The target was a DUF1508 domain-containing protein from Neisseriaceae.

Target sequence: MSGKFEISASSNGKFLFNLKARNGQVILTSQLFDSLHHAVEAAQALQQDNKLADRIHRKVSTAGEPYFSIHGDGDKVIARSQMYSSNTAMEKGIDSVLEHAPQALLVDTTAE

Starting binder sequence: NKKKKKLLRFLRRTRDKMQKVVVFFLQLLIELEDDDDDDEEKKALEAIYSFHMRRLRAHQAFLDSVAAQ

Structure prediction before any mutation:
């Protein structure tokens, strides 16, 4: 078992999930959701999507750093990766998400 | 052993606070991703995000080294 989806409350009463690696580093950060239920559903949808690779969009920041986004219905960005130092590092991050997201533990930290 | 556990707890708590800052700026960048204009605002936010992310990466590397001892 590797990585986990952590559900958190934001400062404005909204919710998000983070996909964390085993060492605690955040790989993906989601958009804000209006409810805990929506955030949990969004994380579970990523875990259950057999075609998750098709929802990954490779992008480049204004500073030239590669990153990727995961897009949902209507081509909306639902989660975004950290920025990477190289395309090779980004591709390894993509591979890690595709390999480990389906089996990641979902942890609700909103009570903490 | 107990001193190492106390240090790791402190380092992880500090890492968690730093991650919240990074996540806040990343969420702002997500909100701007659909905006076709205002490249200067996006550039400024990306620079701030990158600064905090570099600090977080350095902190995580130190934390990992302590944990491996």
């Amino acid at each position: 078992m590797s990585g986990k989806f952590e559900i958190s409350a934001s400062s404005n009463g909204k919710f998000l999930f983070n996909l964390k690696a085993r060492n605690g580093q955040v790989i993906l950060t989601s958009q804000l959701f209006d409810s805990l239920h929506h955030a949990v559903e969004a994380a579970q949808a990523l875990q259950q999507d057999n075609k998750l690779a098709d929802r990954i969009h490779r992008k480049v920041s204004t500073a030239g750093e590669p990153y990727f986004s995961i897009h949902g219905d209507g081509d909306k960005v639902i989660a975004r990766s950290q920025m990477y130092s190289s395309n090779t590092a980004m591709e390894k991050g993509i591979d890690s998400v595709l390999e480990h997201a389906p089996q990641a533990l979902l942890v609700d930290t909103t009570a903490e | 052993n107990k001193k190492k556990k106390k240090l790791l707890r402190f380092l992880r708590r500090t890492r968690d606070k730093m991650q919240k800052v990074v996540v806040f700026f990343l969420q702002l960048l997500i909100e701007l991703e659909d905006d076709d204009d205002d490249d200067e605002e996006k550039k400024a936010l990306e620079a701030i995000y990158s600064f905090h992310m570099r600090r977080l990466r350095a902190h995580q590397a130190f934390l990992d080294s302590v944990a491996a001892q």

Nothing here was measured: both the structures and the effects on binding are computed predictions.

With E33D, binding was expected to stay level with that of the starting design, the initial baseline. In the binder's first helix, E33 had formed a salt bridge with target K59, packed against K59 and V77, and hydrogen-bonded to Y67 and S69. Aspartate keeps the charge on a shorter arm, but it could not be placed reliably, so the contacts offered no explanation. E33 was retained.

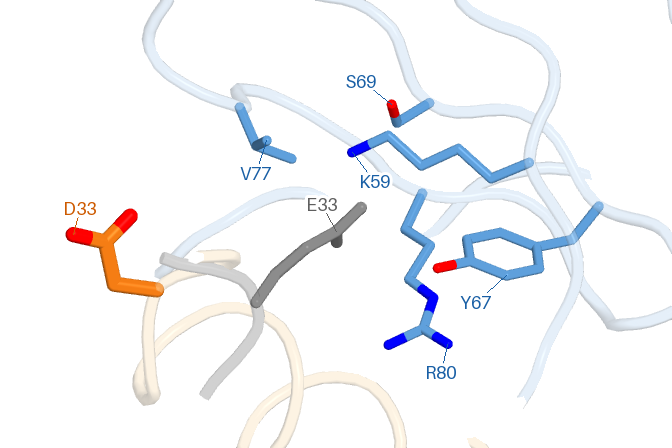
E33D near target K59, Y67, S69, V77 and R80, with the old side chain in gray, the new one in orange and target residues in blue. Here and below, any dashes link polar atoms that lie close in one sampled model; the text follows the consensus of the predictions, so the two can differ.

According to the structural model, E46N left binding essentially unaffected. From the second helix, E46 had rested against target S61, T62 and M83 and hydrogen-bonded to both the backbone and side chain of T62. The shorter, neutral asparagine bonded to target R80 instead, while binder E33 lost its packing on target K59 and its bond to S69. The new bond may have offset the losses, and the baseline stood.

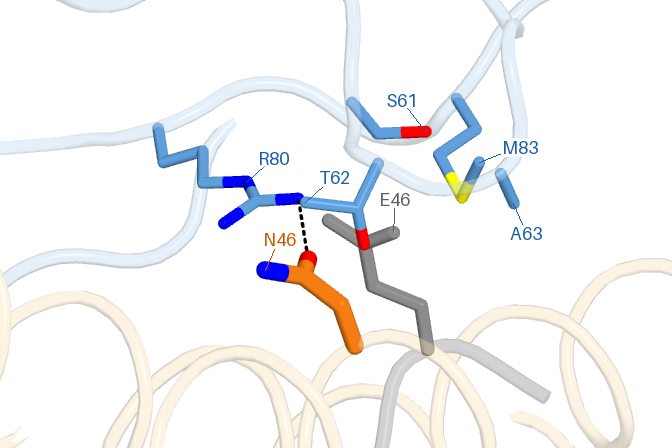
E46N with target S61, T62, A63, R80 and M83.

Together, Q19L and I30E seemed to diminish predicted affinity. Both lay in the first helix, where Q19 had hydrogen-bonded to the backbone of target G24 and V26, and I30 had packed against target R80. A leucine side chain cannot make such bonds, and glutamate puts a charge where a hydrophobic group had been. Either could have been costly, but neither new residue had a well-defined position, and their effects could not be separated. Both were discarded.

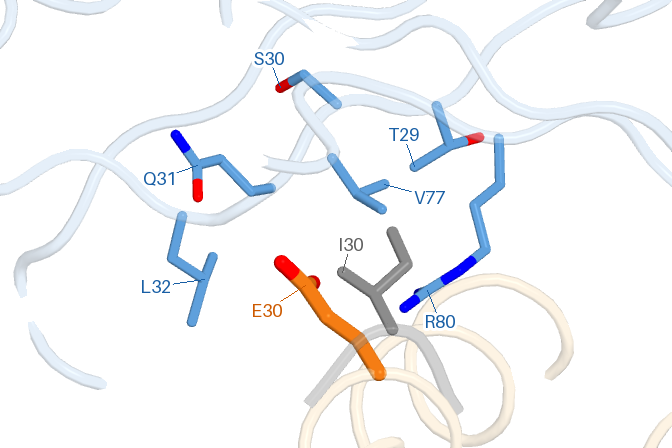
I30E with target T29, S30, Q31, L32, V77 and R80.

The L26N mutant, modelled in complex with the target, was seemingly a stronger binder. In the first helix, L26 had lain against target T29 and R80. Asparagine still packed on R80 and added hydrogen bonds to its side chain and to the backbone of R80 and S81. Binder Q19 and V23 gained packing on target V26, and binder I30 on target A79, although binder E33 loosened its hold on target K59 and S69. The new bonds may have helped, or a smaller residue may simply have let the helix settle better. This mutant became the baseline.

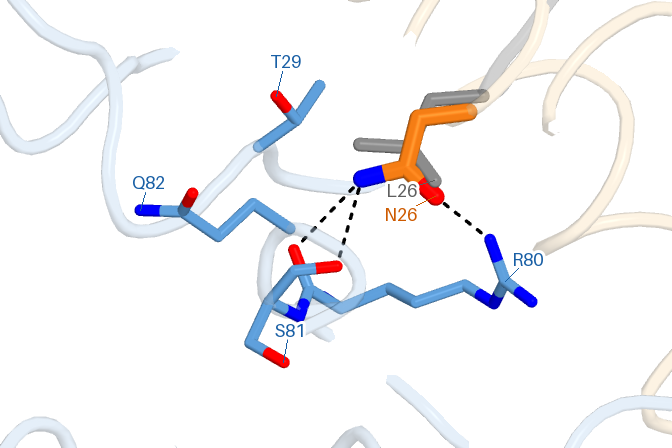
L26N with target T29, R80, S81 and Q82.

D34N came out as a predicted winner for binding. At the end of the first helix, D34 had only grazed target K76 and V77. Asparagine packed against both and hydrogen-bonded to the backbone of V77. The two side chains are nearly the same size, but an amide can donate a hydrogen bond where a carboxylate cannot, which plausibly suited the backbone of this target strand. N34 was carried forward.

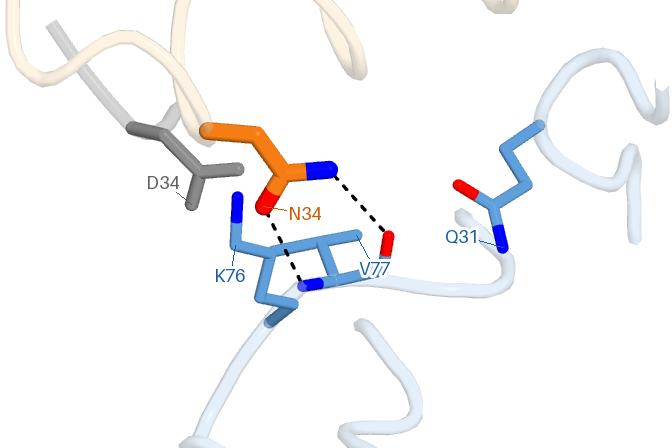
D34N with target Q31, K76 and V77.

Once N26A was introduced, binding was expected to match the baseline. Alanine gave up the asparagine's contacts with target R80 and S81 and packed on T29 instead. Elsewhere, binder V23 lost contact with target N18, binder E46 its salt bridge to target R80, and binder Y49 its bond to the backbone of target M83. That so much could go without a penalty suggested that the asparagine's hydrogen bonds were dispensable. The baseline kept N26.

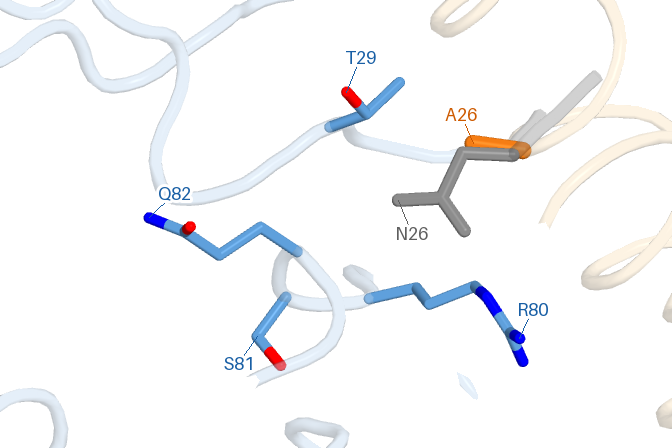
N26A with target T29, R80, S81 and Q82.

In the model, Y49H made no appreciable difference to binding. The tyrosine, in the second helix, had packed on target M83 and hydrogen-bonded to its backbone. Histidine lacked that bond but lay against both Q82 and M83, while the salt bridge from binder E46 to target R80 disappeared. A smaller aromatic ring apparently covered this loop adequately. Y49 stayed.

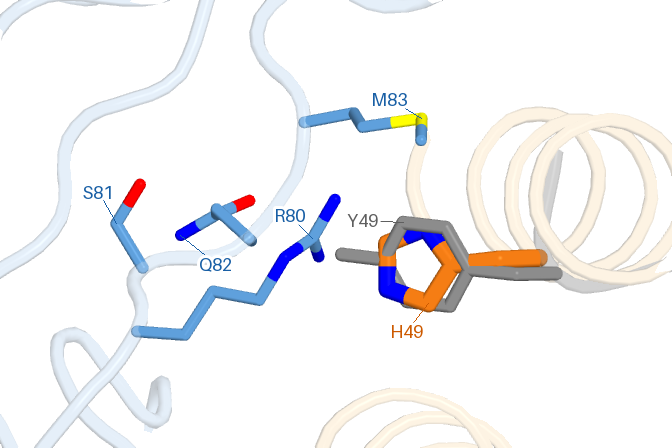
Y49H with target R80, S81, Q82 and M83.

R57Q seemed to enhance the computed affinity. In the baseline's second helix, R57 had formed a salt bridge with target E65, packed on S85 and hydrogen-bonded to the backbone of M83. Glutamine kept only the backbone bond. Binder S50 gained packing on target M83 and binder D64 a hydrogen bond to target N23, while binder Q19 lost contact with target Q25 and binder Y49 its bond to target M83. The salt bridge was evidently expendable, and the shorter, neutral side chain may have allowed the helix to seat better. Q57 joined the baseline.

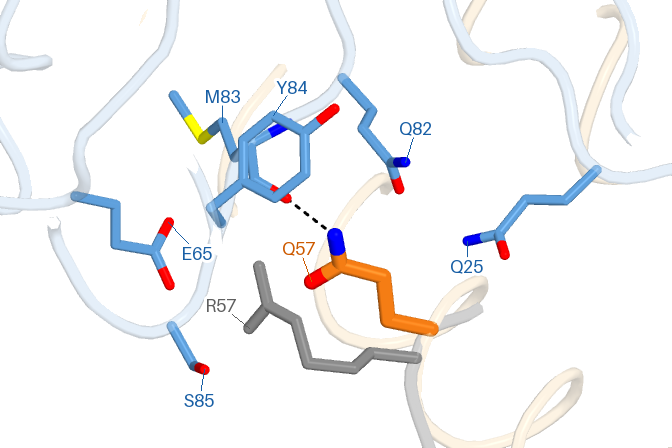
R57Q with target Q25, E65, Q82, M83, Y84 and S85.

Modelled against the target, the double mutant Q27N and M53D appeared to bind more strongly. In the first helix, N27 preserved the glutamine's packing on target L32 and added a hydrogen bond to the backbone of S30. In the second, M53 had packed on target Q82 and M83, whereas D53 packed on M83 and bonded to its backbone.

Around them, binder N26 gained packing on target T29, and binder Y49 a bond to the backbone of target S81. Binder Q19 lost its bond to target V26, binder I30 its contact with target S30, and binder E33 a salt bridge to target R80. Each mutation had put a short polar group against target backbone, but this comparison could not apportion the gain. Both were carried forward.

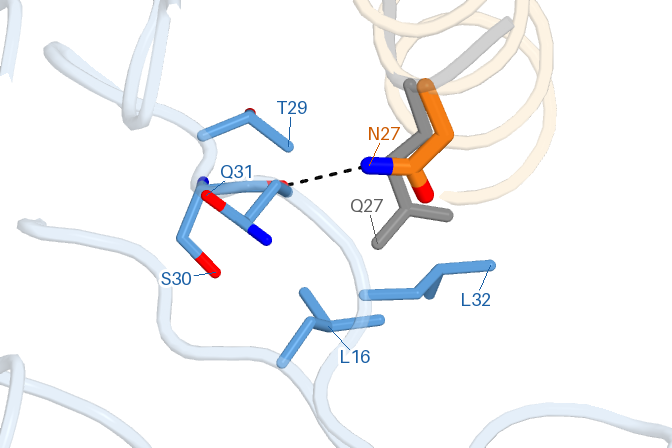
Q27N with target L16, T29, S30, Q31 and L32.

Q60F was a loser for binding in the prediction. Late in the second helix, Q60 had hydrogen-bonded to the backbone of target N23 and packed on Q25. Phenylalanine spread across N23, G24 and Q25 but could not supply the bond. Although binder Q57 gained a hydrogen bond to target Q25, binder R15 and Q19 lost their contacts with target G24, and binder Y49 its bond to target S81. The ring probably crowded a polar loop that both helices were gripping. Q60 was retained.

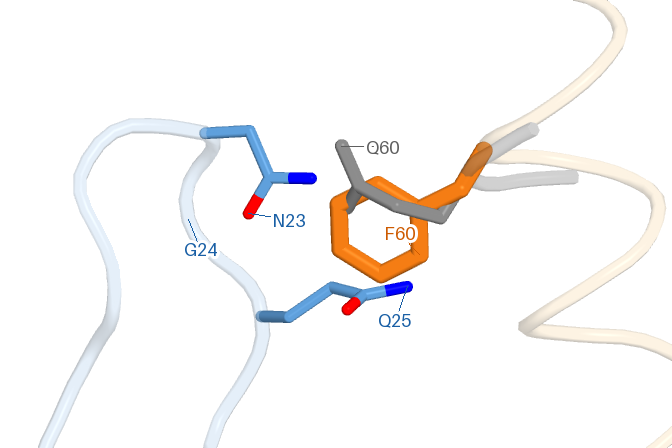
Q60F with target N23, G24 and Q25.

With D36G in place, binding was expected to remain level. This position lay in the loop between the binder's helices, and neither residue made a lasting contact with the target. Removing a charge and adding flexibility there seemed to matter little, and the baseline was unchanged.

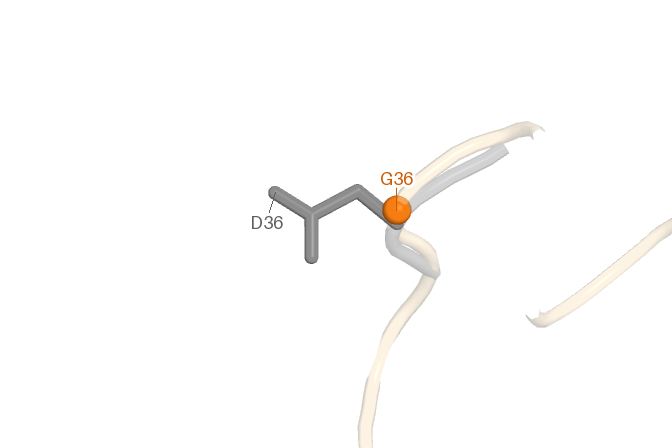
D36G, with no target residue close enough to be drawn.

According to the model, combining M18Q with Q60F decreased binding. Position 18, in the first helix, had no persistent contact with the target as either methionine or glutamine. F60 again traded the bond to target N23 for packing along the loop, and the same contacts with target G24 and S81 were lost. Binder Q57 again bonded to target Q25, and binder Q19 now reached the backbone of target V26. Since Q60F alone had also been unfavorable, it was the likelier cause. Neither mutation was kept.

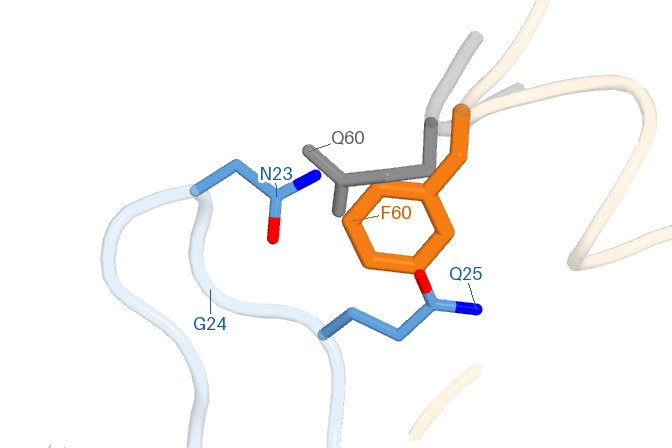
Q60F with target N23, G24 and Q25.

N26A, made on the current baseline, seemed to raise predicted affinity. N26 had packed on target T29 and R80 and hydrogen-bonded to the side chain and backbone of R80. Alanine lost the bonds but touched both residues, whereas in the earlier, neutral test it had packed only on T29. The baseline had since acquired R57Q, Q27N and M53D, which may have positioned the helix so that a methyl group sufficed. Across leucine, asparagine and alanine, small size offered a more consistent explanation than hydrogen bonding. A26 was adopted.

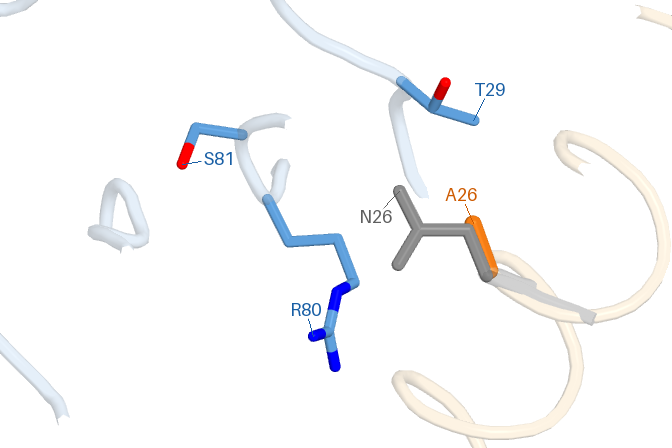
N26A with target T29, R80 and S81.

The E33D mutant of this new baseline was, as modelled, seemingly no different as a binder. E33 had formed a salt bridge with target K59 and packed on V77, while the shorter aspartate only brushed K59, V77 and R80. With this mutation neutral in both backgrounds, the glutamate's reach appeared to contribute little, though the need for a negative charge went untested. E33 stayed.

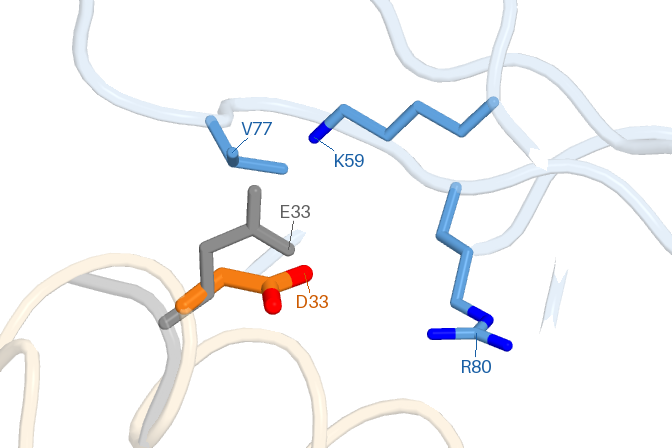
E33D with target K59, V77 and R80.

V23A could be called neutral for predicted binding. The valine, in the first helix, had packed on target T29, which alanine scarcely reached. Binder Q19 meanwhile gained a hydrogen bond to target K20, perhaps making up for a modest loss of packing. The baseline kept V23.

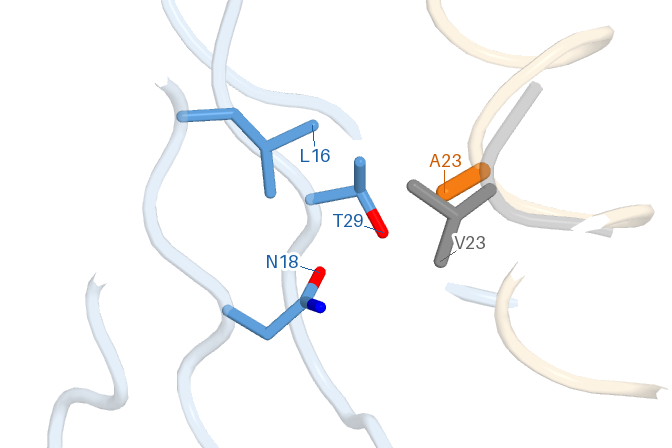
V23A with target L16, N18 and T29.

For N27L, binding was expected to hold at the baseline level. Leucine exchanged the asparagine's bond to the backbone of target S30 for broader packing across L16, T29, Q31 and L32. At the same time, binder V23 lost contact with target T29 and binder I30 with target A79. This partly hydrophobic patch apparently accepted either chemistry, with the extra packing offset by losses nearby. N27 remained.

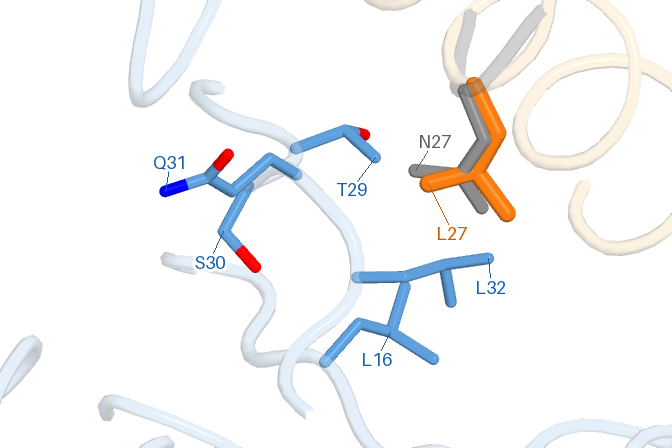
N27L with target L16, T29, S30, Q31 and L32.

The model indicated that N27Q left binding about the same. Restoring the original glutamine preserved the packing on target L32 and removed the bond to S30. That bond therefore seemed unnecessary, which pointed to M53D as the likelier source of the earlier double mutant's gain, although M53D was never tested alone. The baseline was kept.

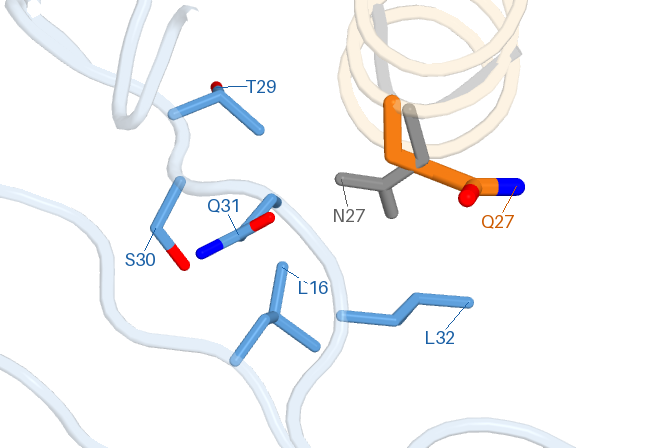
N27Q with target L16, T29, S30, Q31 and L32.

The best design overall carried L26A, Q27N, D34N, M53D and R57Q. It was predicted to bind far better than the starting design, and its interface was modelled with confidence.

Final binder sequence: NKKKKKLLRFLRRTRDKMQKVVVFFANLLIELENDDDDDEEKKALEAIYSFHDRRLQAHQAFLDSVAAQ

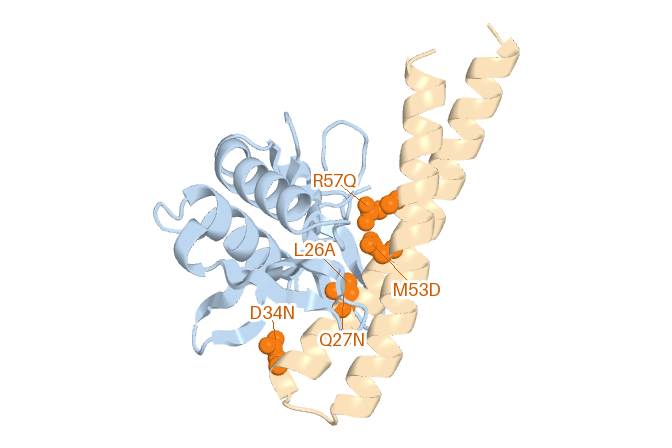
The whole final complex, with the target in pale blue, the binder in pale orange and the side chains that differ from the start as orange spheres.

The predictions favored a binder that met this target's accessible backbone with polar side chains of modest size. The preferred residues were an amide at binder position 34 for the backbone of target V77, and glutamine rather than arginine at 57 for the backbone of target M83, which was probably also well served by aspartate at 53. The target loop from N23 to V26 was held by binder R15, Q19, Q60 and D64. Between these polar sites, the predictions favored a small residue at binder position 26 against target T29 and R80, with binder L29 and I30 supplying hydrophobic packing on R80 and, for I30, on V77 and A79.

Binder positions 23, 27, 33, 46 and 49 lined the interface but tolerated the substitutions tried, as did position 36 outside it. Leucine at 27, for example, did as well as either amide. The predictions argued against leucine at 26, phenylalanine at 60, and the pairing of leucine at 19 with glutamate at 30. They also gave little reason to pursue salt bridges for their own sake, since those from binder positions 33 and 57 were lost with no predicted cost to binding.